# Replacing side chains on a nanobody against a YceI-like protein

The most distinctive residue at this site was the phenylalanine at the very end of the target chain, which sat in a cluster of nanobody side chains. The target was a lipid/polyisoprenoid-binding YceI-like domain-containing protein from Halomonadaceae. All structures and binding effects here were computed, and none was measured.

Target sequence: MKKQGWAALMIAGLLPLSVHASSIEGTLEGETYEWFVLNGGQDSSAAYVETGEQMDITIMGFIDPDSRDAREALSMHLRIEDGELVDAQVIQLISSAATPPFYTSEGGSVDVSISHFEQQGRLLHIAGHIQGSMALQNSMDAVQDPDEEIMINVHFDVEAYRAEF

Starting nanobody, numbered sequentially rather than by an antibody scheme: QVQLQESGGGLVQAGGSLRLSCAGSGRAVNADINAWFRQAPGKEREFVSSIFRFGIGNVYRDSVKGRFTIARDNAANAVYLQMNSLKPEDTAVYYCAASDLRGGKSYWGQGTQVTVSS

The predicted pose of the binder on its target:
């Protein structure tokens, strides 16, 4: 009598295709956070404007990308001139109003480093690290309060679209 | 179709202020980026300012930073450029523009003249 062969259970090992999800993750005051950058459909929350040798990159990360509530969102603006990062501003929102009070690097001190920068057509893939302090700004006209600082230590890895004009 | 219409231009003396408005219709309600450009006679059109729908850090060309403020009123479907401490060098036709980032489309108004006399 011939032995019946083993029916090999072929679980097709579908490795998840690495879908690049734009995000920011790390810590605020030592607590772990993850922000999600919108990049589907018509809703993109990362963009750049390129004028001559200048590039201005704006990124908005949401705690809950489905609600798009600005509460606790993290916003950053990076200016690159002649291929070098020359300015950076980071803002940690407190409320959904996207206005002060919020924490800003303007009254603190942040170091930003870029670890990846790749342009393909209108798409920019940029990754980097932000570390330092941000000071509370209580209103649009107020100076930042150096006694009310929070510490930030985050990595960002995002895709941004060039605004076409 | 998306249409943009500027208003608020005119003649003003140096040191004065003007507020430009850009009203959108149709698809302009959900533009990802709104911007202002300007073009003086015999010069190339140049970027002035932009506002990202989701971002806080508005962008300004260096020569207008601190004097001009861009703002967006989503309820009115309008974008504004508040221009303070105007200089004769600000004399130009000002254009509002909108960009649909994922679609790669842009939309432009017809322009409004700003003239700053010394």
């Amino acid at each position: 009598m011939k032995k019946q062969g083993w029916a090999a259970l072929m679980i097709a090992g579908l490795l998840p295709l690495s879908v690049h999800a734009s995000s920011i993750e790390g810590t605020l005051e030592g607590e772990t956070y993850e922000w999600f950058v919108l990049n589907g459909g018509q809703d993109s929350s990362a963009a750049y404007v390129e004028t001559g040798e200048q590039m201005d990159i704006t990124i908005m990360g949401f705690i809950d990308p489905d609600s798009r509530d600005a509460r606790e969102a993290l916003s950053m603006h990076l200016r690159i001139e002649d291929g070098e990062l020359v300015d950076a501003q980071v803002i940690q929102l407190i409320s959904s109003a996207a206005t002060p009070p919020f924490y800003t690097s303007e009254g603190g001190s942040v170091d930003v480093s870029i670890s990846h920068f790749e342009q393909q057509g209108r798409l920019l893939h940029i990754a980097g690290h932000i570390q330092g302090s941000m000071a509370l700004q209580n209103s649009m006209d107020a100076v930042q309060d150096p006694d009310e600082e929070i510490m930030i230590n985050v990595h960002f890895d995002v895709e941004a679209y060039r605004a076409e004009f | 179709q998306v249409q943009l219409q500027e208003s608020g231009g005119g003649l003003v003396q140096a040191g004065g202020s003007l507020r430009l408005s850009c009203a959108g219709s149709g698809r302009a309600v959900n533009a990802d980026i709104n911007a202002w450009f300007r073009q003086a006679p015999g010069k190339e059109r140049e970027f002035v300012s932009s506002i990202f729908r989701f971002g806080i850090g508005n962008v300004y060309r260096d020569s207008v930073k601190g004097r001009f403020t861009i703002a967006r009123d989503n309820a009115a479907n309008a974008v504004y450029l508040q221009m303070n401490s105007l200089k004769p060098e600000d004399t130009a036709v000002y254009y509002c523009a909108a960009s649909d980032l994922r679609g790669g489309k842009s939309y432009w108004g017809q322009g409004t003249q700003v003239t700053v006399s010394s």

That phenylalanine, target F165, was surrounded by binder I33, A35, F37, A97, S99, S106 and W108. CDR2 lay across the target's strands and a neighbouring loop, while CDR3 ran along its C-terminal stretch. I call the best design at each point the parent.

## L101F and S106D

If I had to sum up the prediction for this CDR3 pair in a word, it'd be worse, and by a lot. Binder L101 had fitted against target A47, Y161 and A163, with a backbone hydrogen bond to R122. Phenylalanine kept only A47 and picked up S44, suggesting that the ring fitted poorly. Binder D106 still touched target F165 but put a charge beside it, so either replacement could have been responsible.

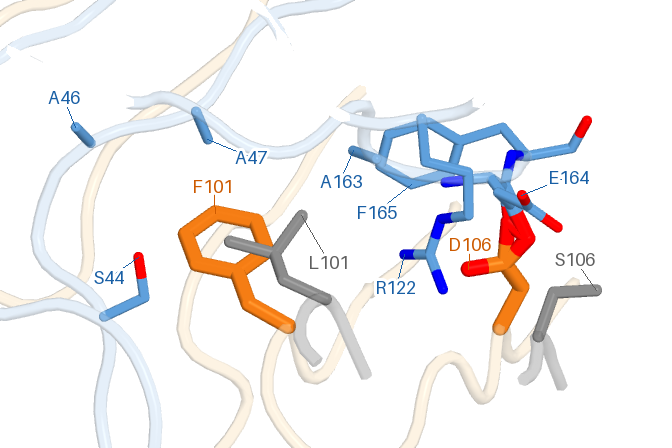
L101F and S106D near target A47, R122, A163 and F165, with old side chains gray, new ones orange and target residues blue. Only one of the repeated predictions is pictured each time, with dashes for its possible hydrogen bonds; the discussion ignores those that don't recur across predictions.

## R53K and F54Y

With these CDR2 replacements, the binder was predicted to hold the target more firmly. Lysine preserved the salt bridge to target D43. Tyrosine kept the ring's contacts with target L38, S44, S45, M60 and F62, and added packing and a hydrogen bond to D43. I suspect the new hydroxyl helped, though neither change was tested alone. This mutant became the parent.

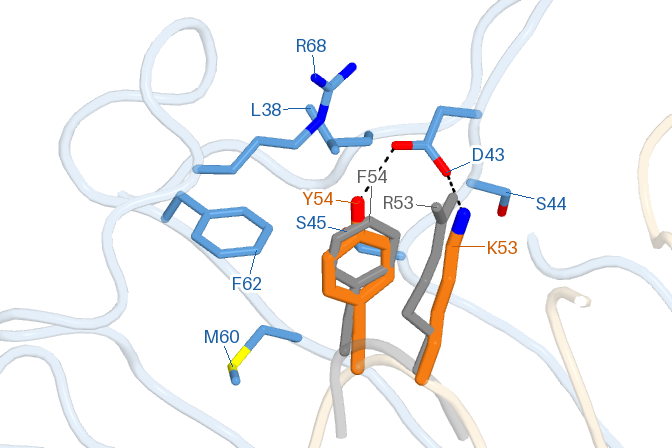
R53K and F54Y beside target D43, S44, M60 and F62.

## S99A and R102L

Once these CDR3 replacements were introduced, the modelled binder became neither tighter nor weaker. Alanine lost the serine's hydrogen bond to the backbone of target E164 but stayed against F165. Leucine traded the arginine's contact with target G41 for G40, Q42, D43 and Y161. Either both changes mattered little or they cancelled, and the parent stayed.

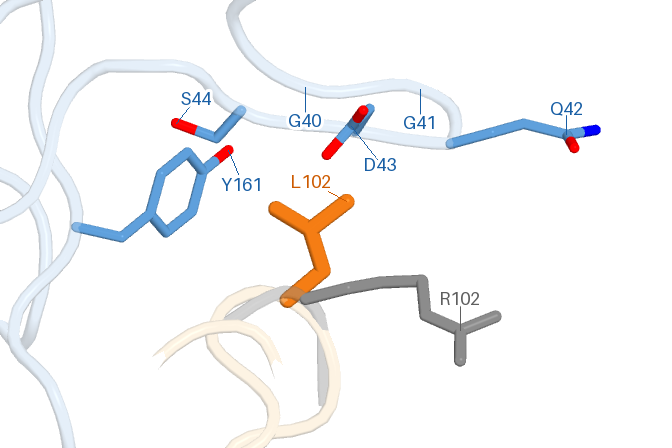
R102L with target G40, G41, Q42, D43 and Y161.

## S50G and Y54D

In a word, the forecast for this CDR2 mutant was worse, and far worse at that. Aspartate gave up the tyrosine's whole patch, including target M60 and F62, and formed a salt bridge with target R68. One ion pair probably could not repay the loss of a well-packed ring. Binder S50 had only grazed target V49, although glycine may also have loosened the local backbone.

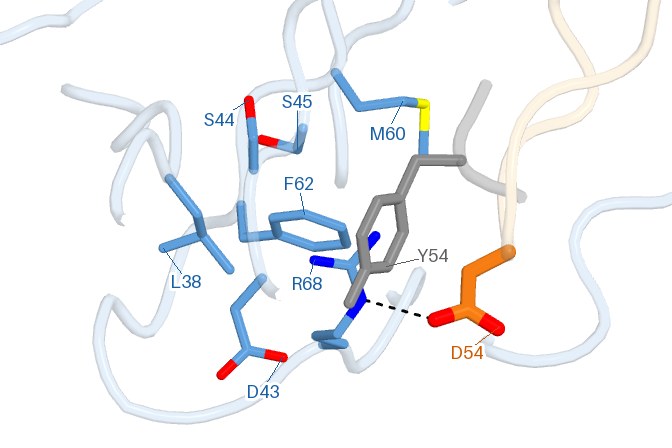
Y54D among target D43, M60, F62 and R68.

## I33V, Y54Q and L101M

With these three replacements, the binder was expected to grip much less firmly. V33 in CDR1 retained target A163 and F165, and M101 in CDR3 reproduced the leucine's contacts. Binder Q54, however, merely brushed target S44, and nearby binder I56 lost its hold on target S75 and I91. That made the missing aromatic ring the likeliest cause.

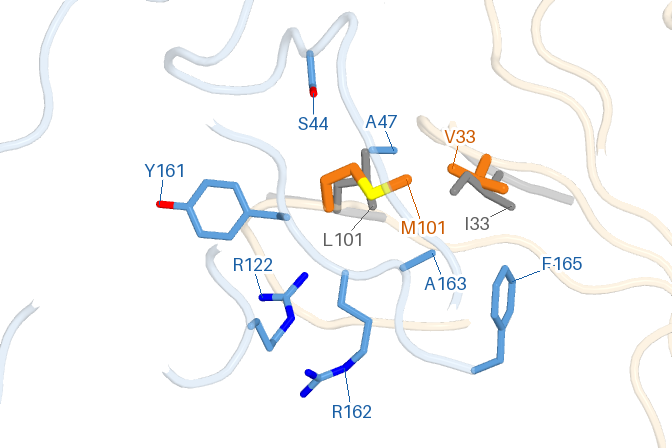
I33V and L101M near target A47, Y161, A163 and F165.

## Y54L, I56R and G104T

Once this trio went in, the design became a weaker binder in the prediction. Leucine reached target D43, S44, S45 and R68 but lost L38, M60, F62 and the hydrogen bond to D43. Arginine, also in CDR2, left target S75 and I91 for M60 and hydrogen bonds with T58 and A98. In CDR3, G104 had hardly touched the target, and threonine found no lasting partner. Poorer hydrophobic packing by CDR2 seemed a reasonable explanation.

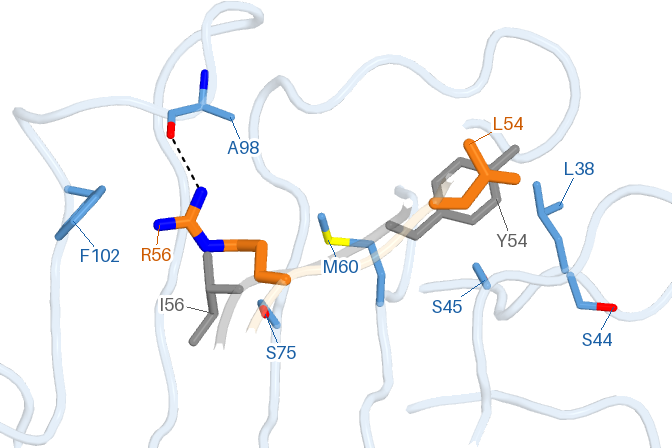
Y54L and I56R with target L38, S44, M60, S75 and A98.

## D32N and G55R

My short verdict on this prediction would be much worse. In CDR1, asparagine removed a negative charge near target D43 and hydrogen-bonded to the backbone of Q42, which looked harmless or helpful. In CDR2, G55 had lain lightly against target T58, M60 and S75. Arginine made no stable contact there, and binder I56 lost its backbone hydrogen bond to target S75. Perhaps the loop needed glycine's small size or backbone freedom.

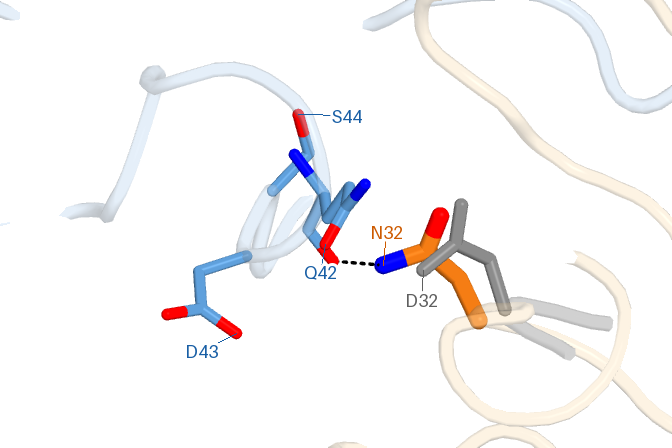
D32N beside target Q42, D43 and S44.

## A35M and S99N

With A35M in CDR1 and S99N in CDR3, the computed hold was far less firm. Methionine touched target F165, as alanine had. Asparagine kept the hydrogen bond to target E164 but shifted its packing from F165 to A163, and binder I33 lost both of those residues. I read this as crowding around the terminal ring, without knowing which larger side chain did more harm.

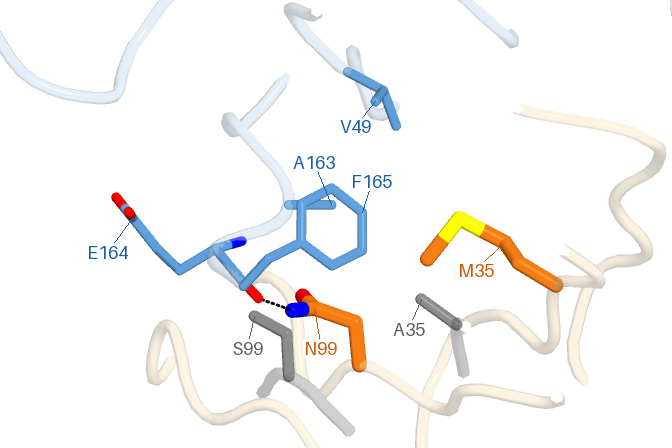
A35M and S99N around target V49, A163, E164 and F165.

## Y54K and S106D

Once these two charges were introduced, the mutant became a far weaker predicted binder. Its placement on the target was too uncertain for any new contacts to be read. In the parent, Y54 had covered target M60 and F62, and S106 had touched target F165. Both changes therefore put charge where hydrophobic groups had been close by, a plausible but unconfirmed cause.

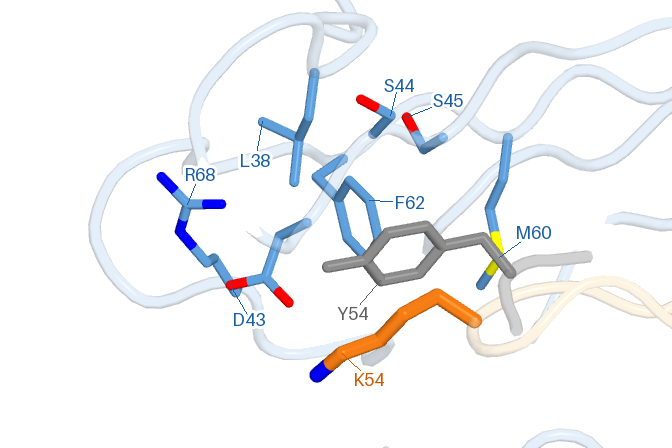
Y54K with target L38, D43, M60, F62 and R68.

## S99M and D100N

One word for this CDR3 pair's computed result would be worse, by a wide margin. Methionine lay against target A163, E164 and F165 but lacked the serine's hydrogen bond, and binder S106 came away from F165. Binder D100 had skimmed target R122, while asparagine had no steady partner. Because the S99A mutant had lost the same hydrogen bond at no net cost, bulk looked the better explanation, though D100N may have contributed.

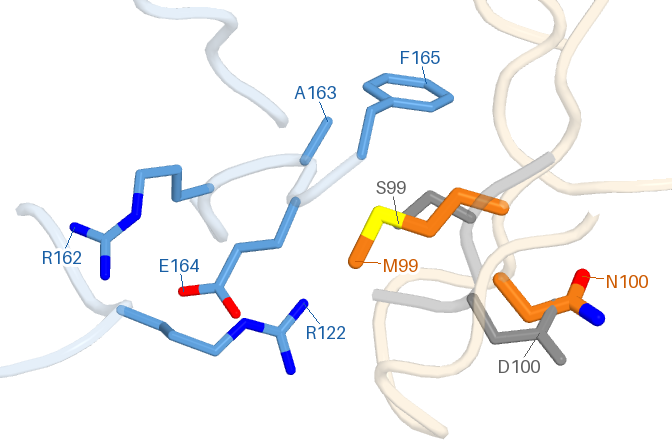
S99M and D100N near target R122, A163, E164 and F165.

## I56V and G57L

With these adjacent CDR2 replacements, the modelled binder held on more firmly. Valine kept target I91 and added packing against S75 and L93, though the backbone hydrogen bond to S75 went. G57 had only brushed target T58 and H77, whereas leucine rested on Q89 and I91. The pair probably covered this partly hydrophobic strand surface more fully, and both were carried forward in the new parent.

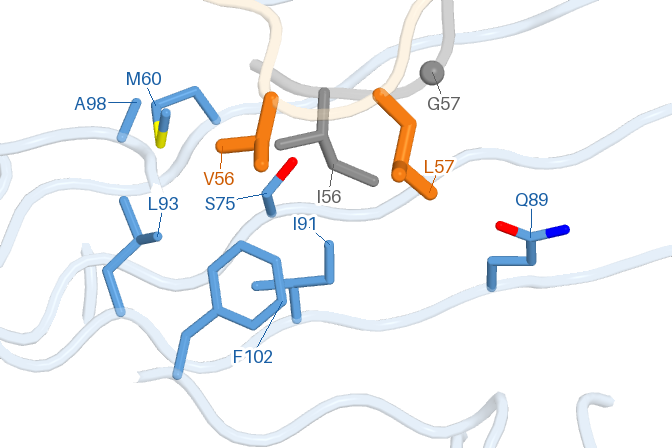
I56V and G57L against target S75, Q89, I91 and L93.

## A31G and R102Y

Once this pair was in place, predicted binding became neither tighter nor weaker. Position 31 in CDR1 made no persistent contact before or after. In this parent, R102 had hydrogen-bonded to the backbone of target N39, G41 and D43 and touched Q42 and Y161, while tyrosine simply leaned on G41 and Q42. The arginine's contacts varied between parents, so they may have been worth little. The parent was retained.

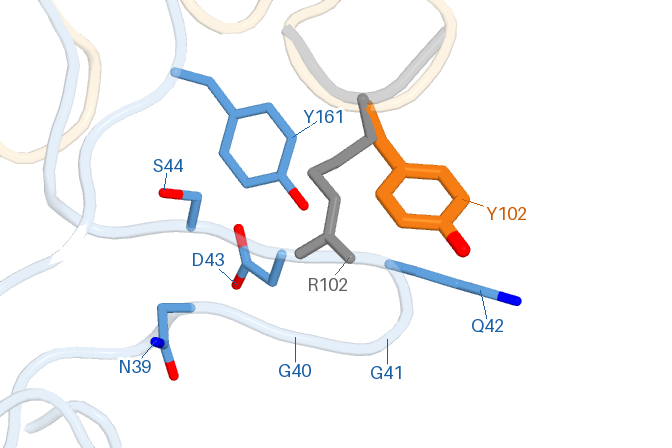
R102Y beside target N39, G41, Q42, D43 and Y161.

## I33L and S106A

If I had to give this prediction one word, it'd be neutral. Leucine in CDR1 kept target A163 but lost F165, while alanine in CDR3 touched F165 just as serine had. Binder position 106 apparently did not need its hydroxyl, and position 33 seemed to allow some variation in aliphatic shape. Neither replacement was kept.

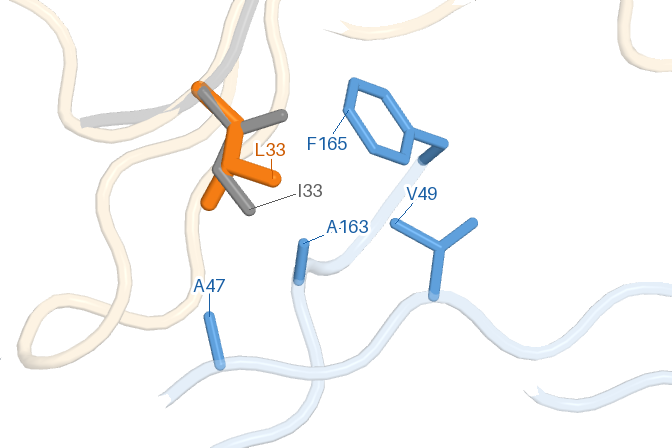
I33L near target A47, V49, A163 and F165.

## I33V, F52P and G103T

With one replacement in each CDR, the binder was predicted to hold the target more firmly. Valine kept target A163 and F165, and threonine, like glycine, only grazed target R122. Proline retained target T58 but lost the phenylalanine's contacts with S45, A46 and A47, so the direct contacts did not explain the gain.

Further along CDR2, V56 gained a backbone hydrogen bond to target S75 and packing on target A98, and binder L57 reached S75 too. Proline may have set the loop in a useful shape, but its effect was not isolated. All three replacements passed into the parent.

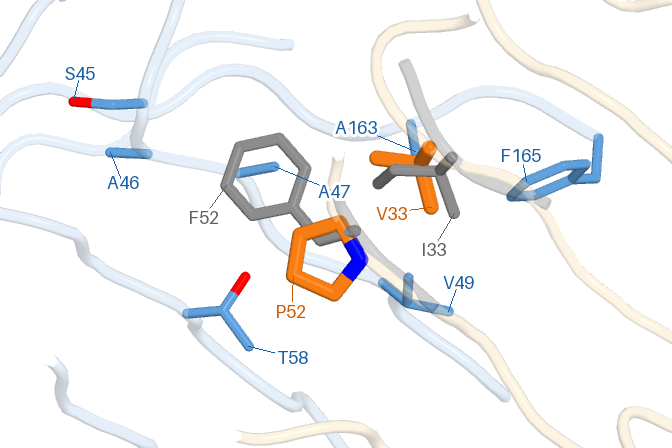
I33V and F52P with target S45, A47, T58, A163 and F165.

## L57Y, A98W and S99Y

Once these three aromatics were introduced, the binder became much weaker by prediction. Y57 kept most of the leucine's contacts, losing target S75 and gaining a hydrogen bond to the backbone of V90. Binder position 98 scarcely touched target F165 as either residue. Y99 exchanged the hydrogen bond to target E164 for others to R122 and R162, while binder L101 lost target A47 and A163. Extra bulk in CDR3 may have displaced that leucine.

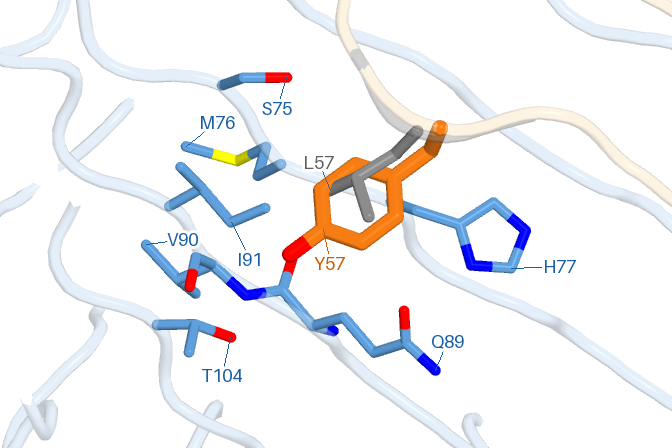
L57Y over target S75, H77, Q89, V90 and I91.

## A35I and R102L

Summed up in a word, the expected binding was worse. Isoleucine in CDR1 kept target F165 and reached V49, but binder V33 lost its contact with F165. Leucine settled on target G41, where arginine had made only glancing contacts. Since R102L had appeared earlier in a neutral mutant, I leaned toward crowding at position 35 as the cause.

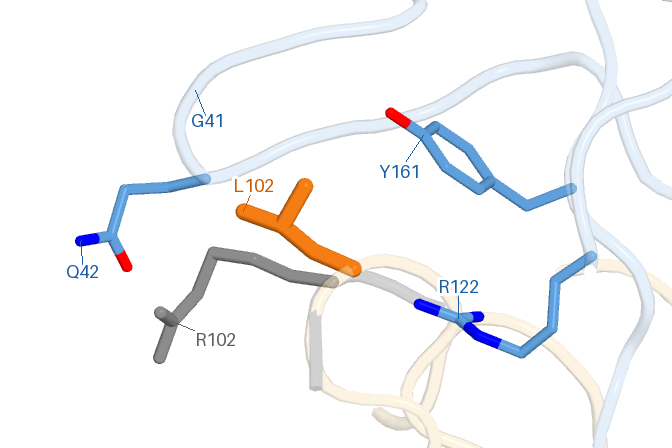
R102L near target G41, Q42, R122 and Y161.

## Y54I, V56R and L57F

With these CDR2 replacements, the modelled binder held the target far less firmly, and in a different pose. Position 54 left the patch around target D43, M60 and F62 for target I91 and F102. Position 56 left target I91, L93 and A98, and its arginine formed salt bridges with target D87 and E106. Binder F57 kept target H77 and Q89 but moved toward R79, D87 and A88. Losing the ring and the small hydrophobe together probably unseated the loop, and the parent stood.

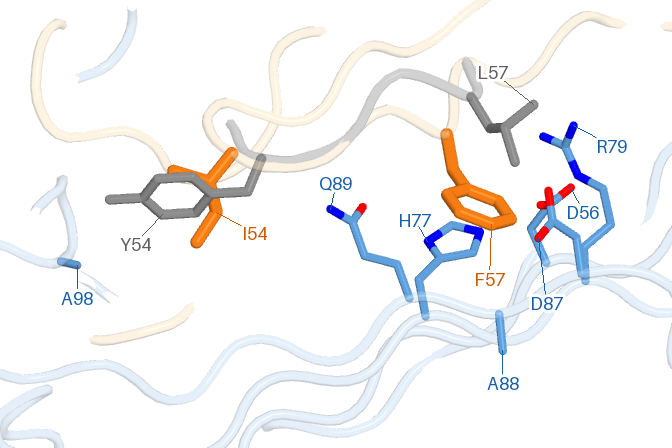
Y54I and L57F, with the old binder laid onto the new pose, near target H77, R79, D87 and Q89.

## The resulting design

The best design was the mutant that added I33V, F52P and G103T to the earlier R53K, F54Y, I56V and G57L. It was predicted to bind far better than the starting nanobody, and its interface was modelled with confidence.

Final sequence: QVQLQESGGGLVQAGGSLRLSCAGSGRAVNADVNAWFRQAPGKEREFVSSIPKYGVLNVYRDSVKGRFTIARDNAANAVYLQMNSLKPEDTAVYYCAASDLRTGKSYWGQGTQVTVSS

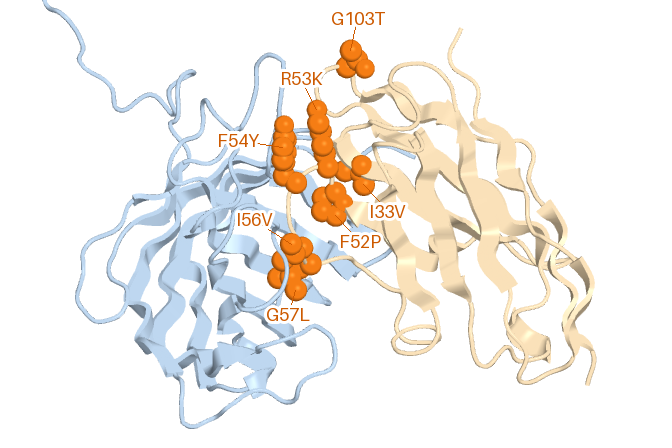
The whole final complex, with the target pale blue, the binder pale orange and side chains that differ from the start as orange spheres.

## What this target wanted from a binder

The predictions favored an aromatic ring at binder position 54, with tyrosine covering target M60 and F62 and hydrogen-bonding to D43 and R68. Every mutant without that ring fared worse, although each carried other replacements too. Around it, the favored CDR2 had proline at 52, a positive charge at 53 facing target D43, glycine at 55, and aliphatic side chains at 56 and 57 over target I91.

Around target F165, the predictions favored small binder residues at 35, 99 and 106 and an aliphatic one at 33, with leucine at 101 against target A47, Y161 and A163. Binder F37, A97 and W108 also lined the terminal ring, binder F47 met target V49 and T51, and binder D62 paired with target R79, but none of these was varied. Binder position 102 appeared fairly tolerant.

On this mostly combined evidence, I would avoid bulk at binder positions 35 and 99, phenylalanine at 101, aspartate at 106 and arginine at 55 or 56. New hydrogen bonds and salt bridges did not rescue predicted binding in mutants that lost the ring at 54 or crowded the target's terminal phenylalanine.